The starting design was an antibody Fv modelled against a largely helical face of a Selenomonas type II toxin-antitoxin toxin of the RelE/ParE family. Heavy CDR-H2 covered a patch rich in aromatic residues, while light CDR-L3 lay along a charged stretch beside it. All structures and binding outcomes here were predicted from models of the complex, not measured.

Target sequence: MDIVYKNKNVESVCVDYRVAKRRYNSKIAEKLFAALELIRNAESIKDVALYPPFHFHALKGDWNGFFAIDLGRRLGYRLIVRPKRGGNYVTAAEVFSASAVEIIVIQIEEVSNHYE

Starting design: VH: EVQLVESGGGVVQPGRSLRLSCAASEFTSSNNFMHWVRQAPGKGLEWVALIFYFYGLKYYADSVKGRFTISRDNSKNTLYLQMNSLRAEDTAVYYCARENVGSDDTGDGLDVWGQGTTVTVSS VL: EIVMTQSPAFMSATPGDKVNISCKASQDIKNDVNWYQQKPGEAAIFIIQENGKPYPGISPRFSGSGYGTDFTLTINNIESEDAAYYFCLQLYISAATFGGGTKVEIK

Predicted structure:
Amino acid sequence: MDIVYKNKNVESVCVDYRVAKRRYNSKIAEKLFAALELIRNAESIKDVALYPPFHFHALKGDWNGFFAIDLGRRLGYRLIVRPKRGGNYVTAAEVFSASAVEIIVIQIEEVSNHYE
Amino acid sequence: EVQLVESGGGVVQPGRSLRLSCAASEFTSSNNFMHWVRQAPGKGLEWVALIFYFYGLKYYADSVKGRFTISRDNSKNTLYLQMNSLRAEDTAVYYCARENVGSDDTGDGLDVWGQGTTVTVSS
Amino acid sequence: EIVMTQSPAFMSATPGDKVNISCKASQDIKNDVNWYQQKPGEAAIFIIQENGKPYPGISPRFSGSGYGTDFTLTINNIESEDAAYYFCLQLYISAATFGGGTKVEIK
Repeated sequence: MDIVYKNKNVESVCVDYRVAKRRYNSKIAEKLFAALELIRNAESIKDVALYPPFHFHALKGDWNGFFAIDLGRRLGYRLIVRPKRGGNYVTAAEVFSASAVEIIVIQIEEVSNHYE
Repeated sequence: EVQLVESGGGVVQPGRSLRLSCAASEFTSSNNFMHWVRQAPGKGLEWVALIFYFYGLKYYADSVKGRFTISRDNSKNTLYLQMNSLRAEDTAVYYCARENVGSDDTGDGLDVWGQGTTVTVSS
Repeated sequence: EIVMTQSPAFMSATPGDKVNISCKASQDIKNDVNWYQQKPGEAAIFIIQENGKPYPGISPRFSGSGYGTDFTLTINNIESEDAAYYFCLQLYISAATFGGGTKVEIK
């Protein structure tokens, strides 16, 4: 998939291991870059949604249209993302349908330990 | 103890390609970040490239970006630098180096260096 | 890119002197600077860690100081074997940068 970033602060954490390690710790940084590599090698959001360790799921309420990826079972961090198609954000219905294979761009919103 | 030995240097014409190798005695968690550093004749050290052992993360100096590619083969304990479109200013001794990723007792730094391999780009 | 500006480019010292070498970063890099010694015809060696202390096996005559943008390598009681080039390196971001180097000669 093609990865894009919400802003420069998110981008700096997601492209530079030393920035991520300094912002969080080595374990979170390793899980973040593991997740980003899997996403980069995925053909579409379908592969991301079907990867069991990610526990990929849609967020609700004010976070409608946002999705979470677990960055480690006991680490308490999640990668918050917004899949995109043709420059537009997509719905959970689209992501969990046959149309998922056409969703090839993903925007990284944040790395968060306080999301619930 | 990790030991590093570079090879593949030589004399080449501008615009040609060359691949450098760095044989490591072992690749372990202590060999997580591997670097290429070069030194032109009579000049200082210039950082060239870094590979992070996870997921092939690669970083380059602006002077070589798009022309050089760092890679590694963990099964052979070998680091590579593919140098394409070589220029006269690429003439240097090329070192490979291991970065010691810090612990509670030590900080980060390039703690193991090879002896270098010489690249000369001239007509 | 983070530029590391090192000064002086060259100095001469007498055995027993205290020598200071300056390194300035183009932005705040906390304490993420380390130092290297390179003798003629040899690869560099890692001498000073980011905490300013000598790397294991390095003489306690060497020390580093600084935080933010201004850093100093200090060599106390300089000896003839200390004649070398000295370089600072930032590892604050993954695209590392060396300072321009300081040649130290001993008379």

Numbering runs sequentially along each chain. Heavy Phe33 and Phe52 rested against target Tyr17, heavy Phe54 against target Glu30, and heavy Tyr55 and Leu57 against target Phe33. Heavy Tyr59 hydrogen-bonded to the backbone of target Val15, and heavy Glu99 formed a salt bridge with target Arg18. Light Leu91, Tyr92 and Ser94 met target Arg18, Arg22 and Asp16, respectively.

The first step was light S94L, and predicted affinity fell sharply. The CDR-L3 serine had hydrogen-bonded to target Asp16 through both backbone and side chain. Leucine has no hydroxyl and probably crowded this polar spot. No reliable binding pose emerged, so the starting design remained the best design so far.

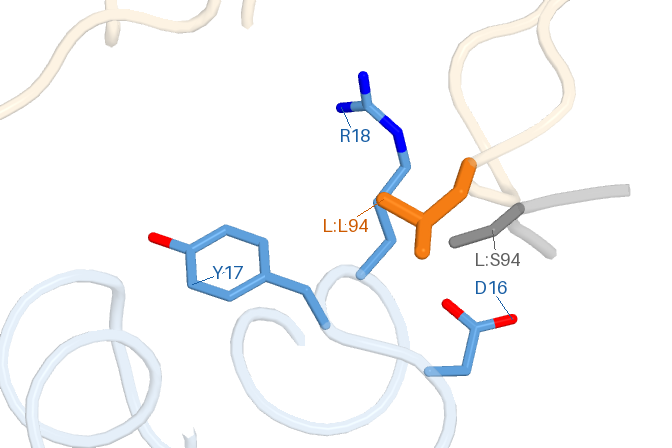
Light S94L by target Asp16, Tyr17 and Arg18, with the old side chain gray, the new one orange and target residues blue. Throughout, dashed lines are the polar contacts of just the one model drawn; only those that persist from model to model count as bonds in the text.

Adding heavy L57I + heavy D108G + light I93V was expected to make binding weaker. Heavy Ile57 still lay against target Phe33, and light Val93 grazed target Asp16 and Arg18 as isoleucine had. Heavy Gly108 lost the aspartate's faint contact with target Arg18 and Lys21. Removing an acid near two basic residues may have mattered, but no single substitution could be blamed, and all were dropped.

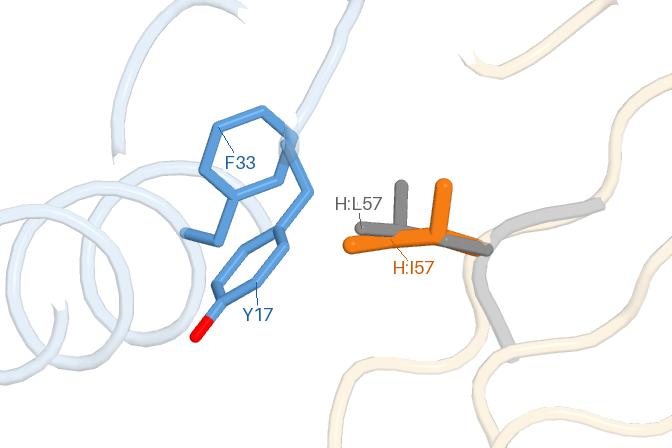
Heavy L57I with target Tyr17 and Phe33.

After light Y92V, modelled affinity was greatly reduced. The tyrosine had packed against target Arg22 and hydrogen-bonded to it through its own backbone. Valine offered no ring for the arginine to lie on, and its branching may have strained CDR-L3. The variant had no dependable pose and was set aside.

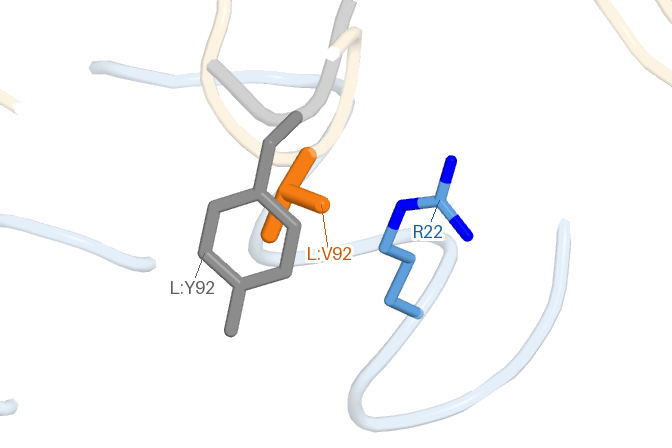
Light Y92V beside target Arg22.

With heavy Y53R + heavy L57V + light S94V, predicted binding deteriorated badly against the best design so far. Heavy Tyr53 had only brushed target Glu30, whereas heavy Leu57 had covered target Phe33 and light Ser94 had bonded to target Asp16. No credible pose remained. Losing the serine hydroxyl again was a plausible cause, though not separable from the other changes, and none was kept.

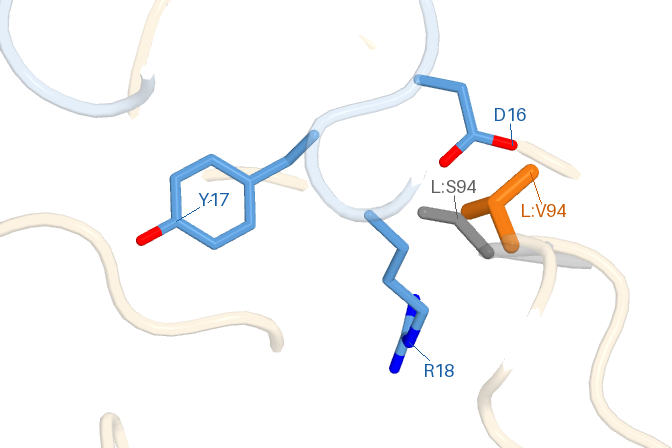
Light S94V with target Asp16, Tyr17 and Arg18.

In the case of light Y92E, computed affinity dropped steeply. A glutamate might seem a natural partner for target Arg22, but the model found no convincing pose to replace the tyrosine's packing and backbone bond. An opposite charge apparently was not enough here, and tyrosine stayed.

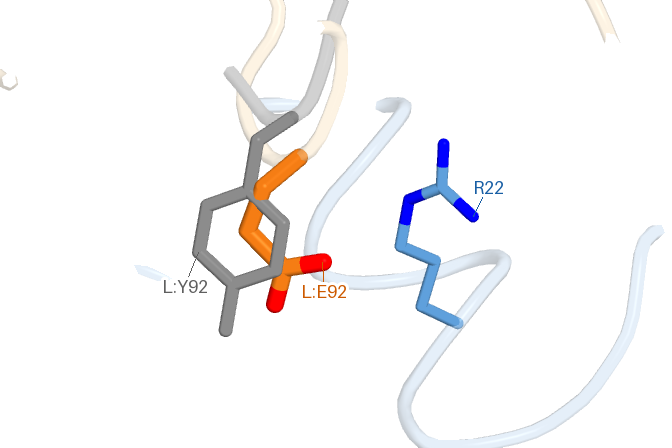
Light Y92E next to target Arg22.

Introducing heavy F52R + heavy F54I + light S94D was predicted to make binding much weaker. It removed the CDR-H2 rings lying on target Tyr17 and Glu30, and put an acid where serine had bonded to target Asp16. Charge repulsion there, or an arginine forced into a nonpolar contact, could explain the lack of a reliable pose. The set was discarded.

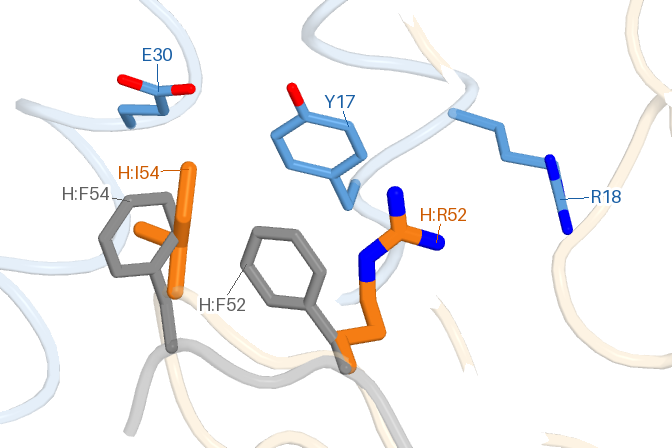
Heavy F52R and F54I, laid onto the earlier design's pose, with target Tyr17, Arg18 and Glu30.

Following heavy F52N + heavy Y55R + heavy Y59N, expected affinity was far lower. Three aromatics went at once: heavy Phe52 from target Tyr17, heavy Tyr55 from target Phe33 and Ala34, and heavy Tyr59 from target Val15 and Asp16. The polar replacements probably covered this surface poorly. No trustworthy pose was found, and the starting design stood.

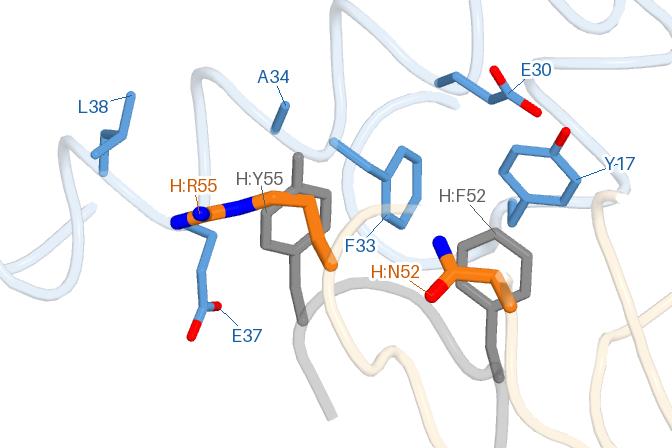
Heavy Y55R and F52N with target Tyr17, Glu30, Phe33, Ala34, Glu37 and Leu38.

With heavy Y55H alone, modelled binding held steady. Histidine lay against target Phe33 and Ala34 as tyrosine had, suggesting that a smaller ring could do the same job. With nothing gained, it was not carried forward.

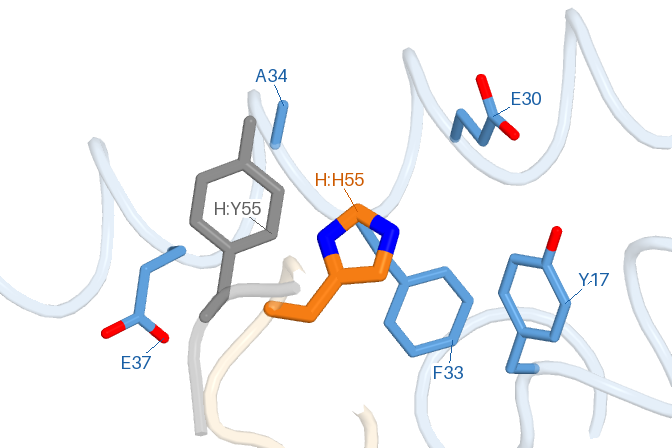
Heavy Y55H with target Tyr17, Glu30, Phe33, Ala34 and Glu37.

On making light I93R, predicted affinity increased. Isoleucine had only skimmed target Asp16 and Arg18. Arginine formed a salt bridge with target Asp16 and packed against both it and target Val19, while neighboring light Ser94 gained a hydrogen bond to the backbone of target Arg18. A long side chain with a positive tip seemed to suit an acid flanked by nonpolar surface. This became the best design so far.

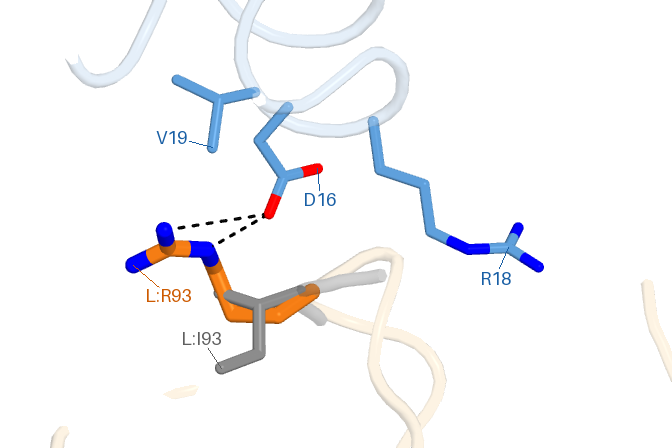
Light I93R with target Asp16, Arg18 and Val19.

Adding light L91A to that design was expected to weaken binding. Leucine had packed against target Arg18, which alanine could hardly reach. A salt bridge appeared between light Asp32 and target Arg22, but apparently did not make up for the lost packing, so leucine was retained.

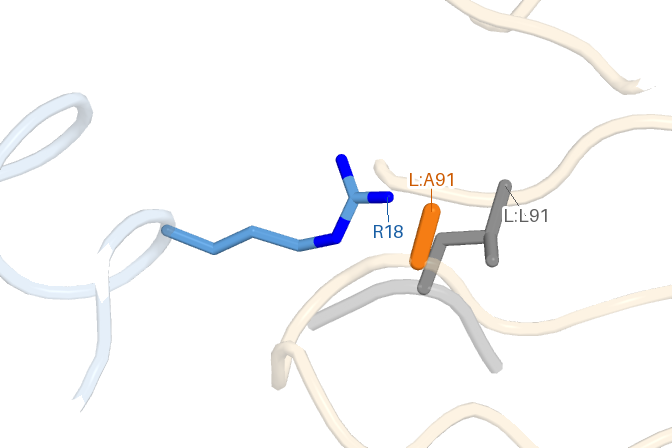
Light L91A beside target Arg18.

After heavy F52L + heavy D105K + light D32A, computed affinity was improved. Heavy Leu52 preserved the contact with target Tyr17. In CDR-H3, heavy Asp105 had made no lasting contact, whereas Lys105 hydrogen-bonded to target Lys21. That bond used the binder's backbone, so it may have reflected a shift in the loop more than the new charge. Light position 32, in CDR-L1, only grazed target Arg22 either way. The credit could not be divided, and all three substitutions entered the best design so far.

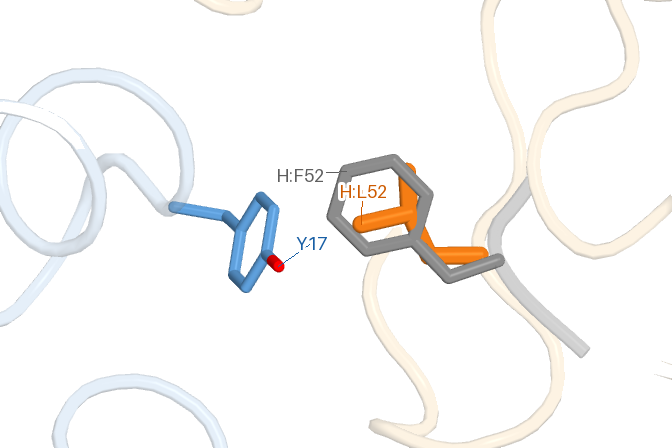
Heavy F52L against target Tyr17.

With light S94F, predicted binding deteriorated severely. The serine by then held two hydrogen bonds to target Asp16 and one to the backbone of target Arg18. As with leucine, a bulky nonpolar replacement left no reliable pose, pointing to a need for a small hydrogen-bonding side chain. Serine stayed.

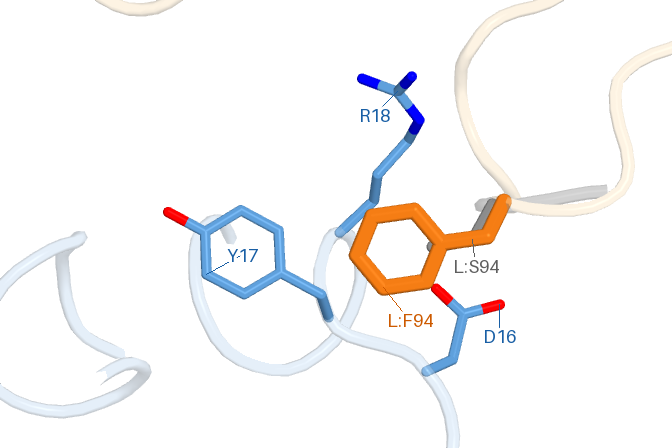
Light S94F, laid onto the earlier design's pose, with target Asp16, Tyr17 and Arg18.

In the case of heavy L52I, modelled affinity stayed about the same. Isoleucine met target Tyr17 just as leucine had, so nonpolar bulk seemed to matter more than exact shape. Leucine was kept.

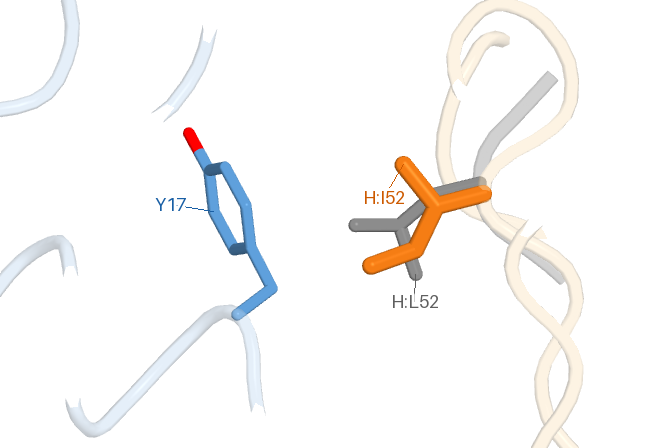
Heavy L52I against target Tyr17.

Introducing heavy L57I by itself was predicted to make little difference, and it was not adopted. Both isomers packed against target Phe33. This hinted that the earlier loss with this substitution came from its companions, heavy D108G and light I93V, although the background had since changed.

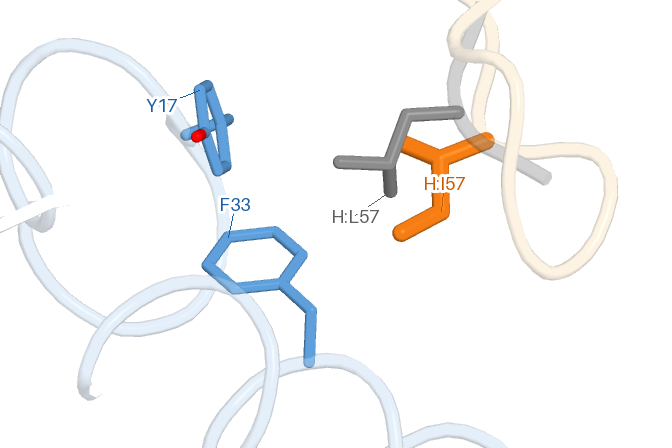
Heavy L57I with target Tyr17 and Phe33.

After light Y92A, expected affinity was essentially unchanged. Alanine gave up the tyrosine's contacts and only brushed target Arg18, Val19 and Arg22. However, light Glu50 gained a salt bridge with target Arg22, the light Leu91 backbone bonded to that same arginine, and the light Arg93 backbone bonded to target Arg18. These contacts probably compensated, so the ring was not indispensable. Valine and glutamate had been tried in the starting design, leaving it unclear whether side chain or background made the difference. Tyrosine was retained.

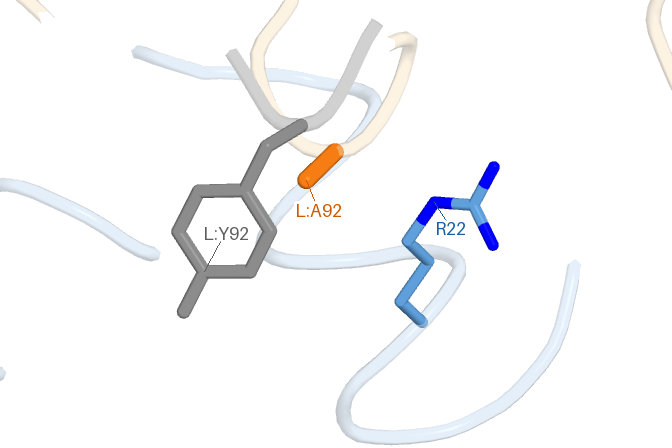
Light Y92A beside target Arg22.

With heavy D104S, computed binding held roughly level. The CDR-H3 aspartate had hydrogen-bonded to target Ser26, and serine made no persistent contact, suggesting that the bond contributed little. The substitution was not taken up.

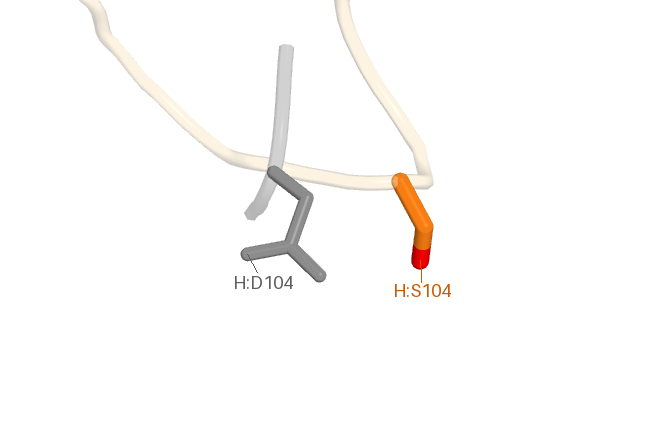
Heavy D104S, with the old binder laid onto the new pose and no target residue close enough to draw.

The best design overall carried heavy F52L + heavy D105K + light D32A + light I93R. It was predicted to bind far better than the start, with moderate confidence in the modelled interface.

Final design: VH: EVQLVESGGGVVQPGRSLRLSCAASEFTSSNNFMHWVRQAPGKGLEWVALILYFYGLKYYADSVKGRFTISRDNSKNTLYLQMNSLRAEDTAVYYCARENVGSDKTGDGLDVWGQGTTVTVSS VL: EIVMTQSPAFMSATPGDKVNISCKASQDIKNAVNWYQQKPGEAAIFIIQENGKPYPGISPRFSGSGYGTDFTLTINNIESEDAAYYFCLQLYRSAATFGGGTKVEIK

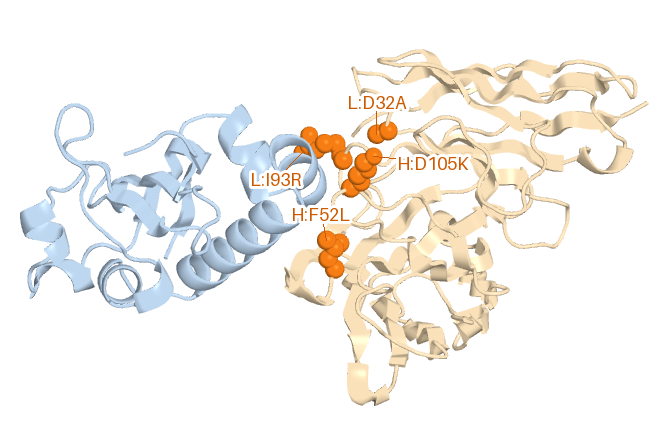
The final complex, with the target pale blue, the binder pale orange and side chains that differ from the start as orange spheres.

For this target, the predictions favored a binder built around target Asp16, Tyr17, Arg18 and Arg22. Target Asp16 was best served by a small hydroxyl at light 94 and an arginine at light 93. Target Arg18 took leucine packing from light 91, alongside a salt bridge from heavy Glu99, which was never varied. Target Arg22 accepted tyrosine at light 92, or alanine when neighbors supplied other bonds. Target Tyr17 and Phe33 suited nonpolar side chains at heavy 52 and 57, with leucine and isoleucine interchangeable, while heavy 55 tolerated either ring tested.

The predictions argued against bulky nonpolar residues at light 94, shrinking light 91 to alanine, and valine or glutamate at light 92, at least in the starting background. Replacing CDR-H2 aromatics with arginine or asparagine also fared badly, though that was only tried in combinations.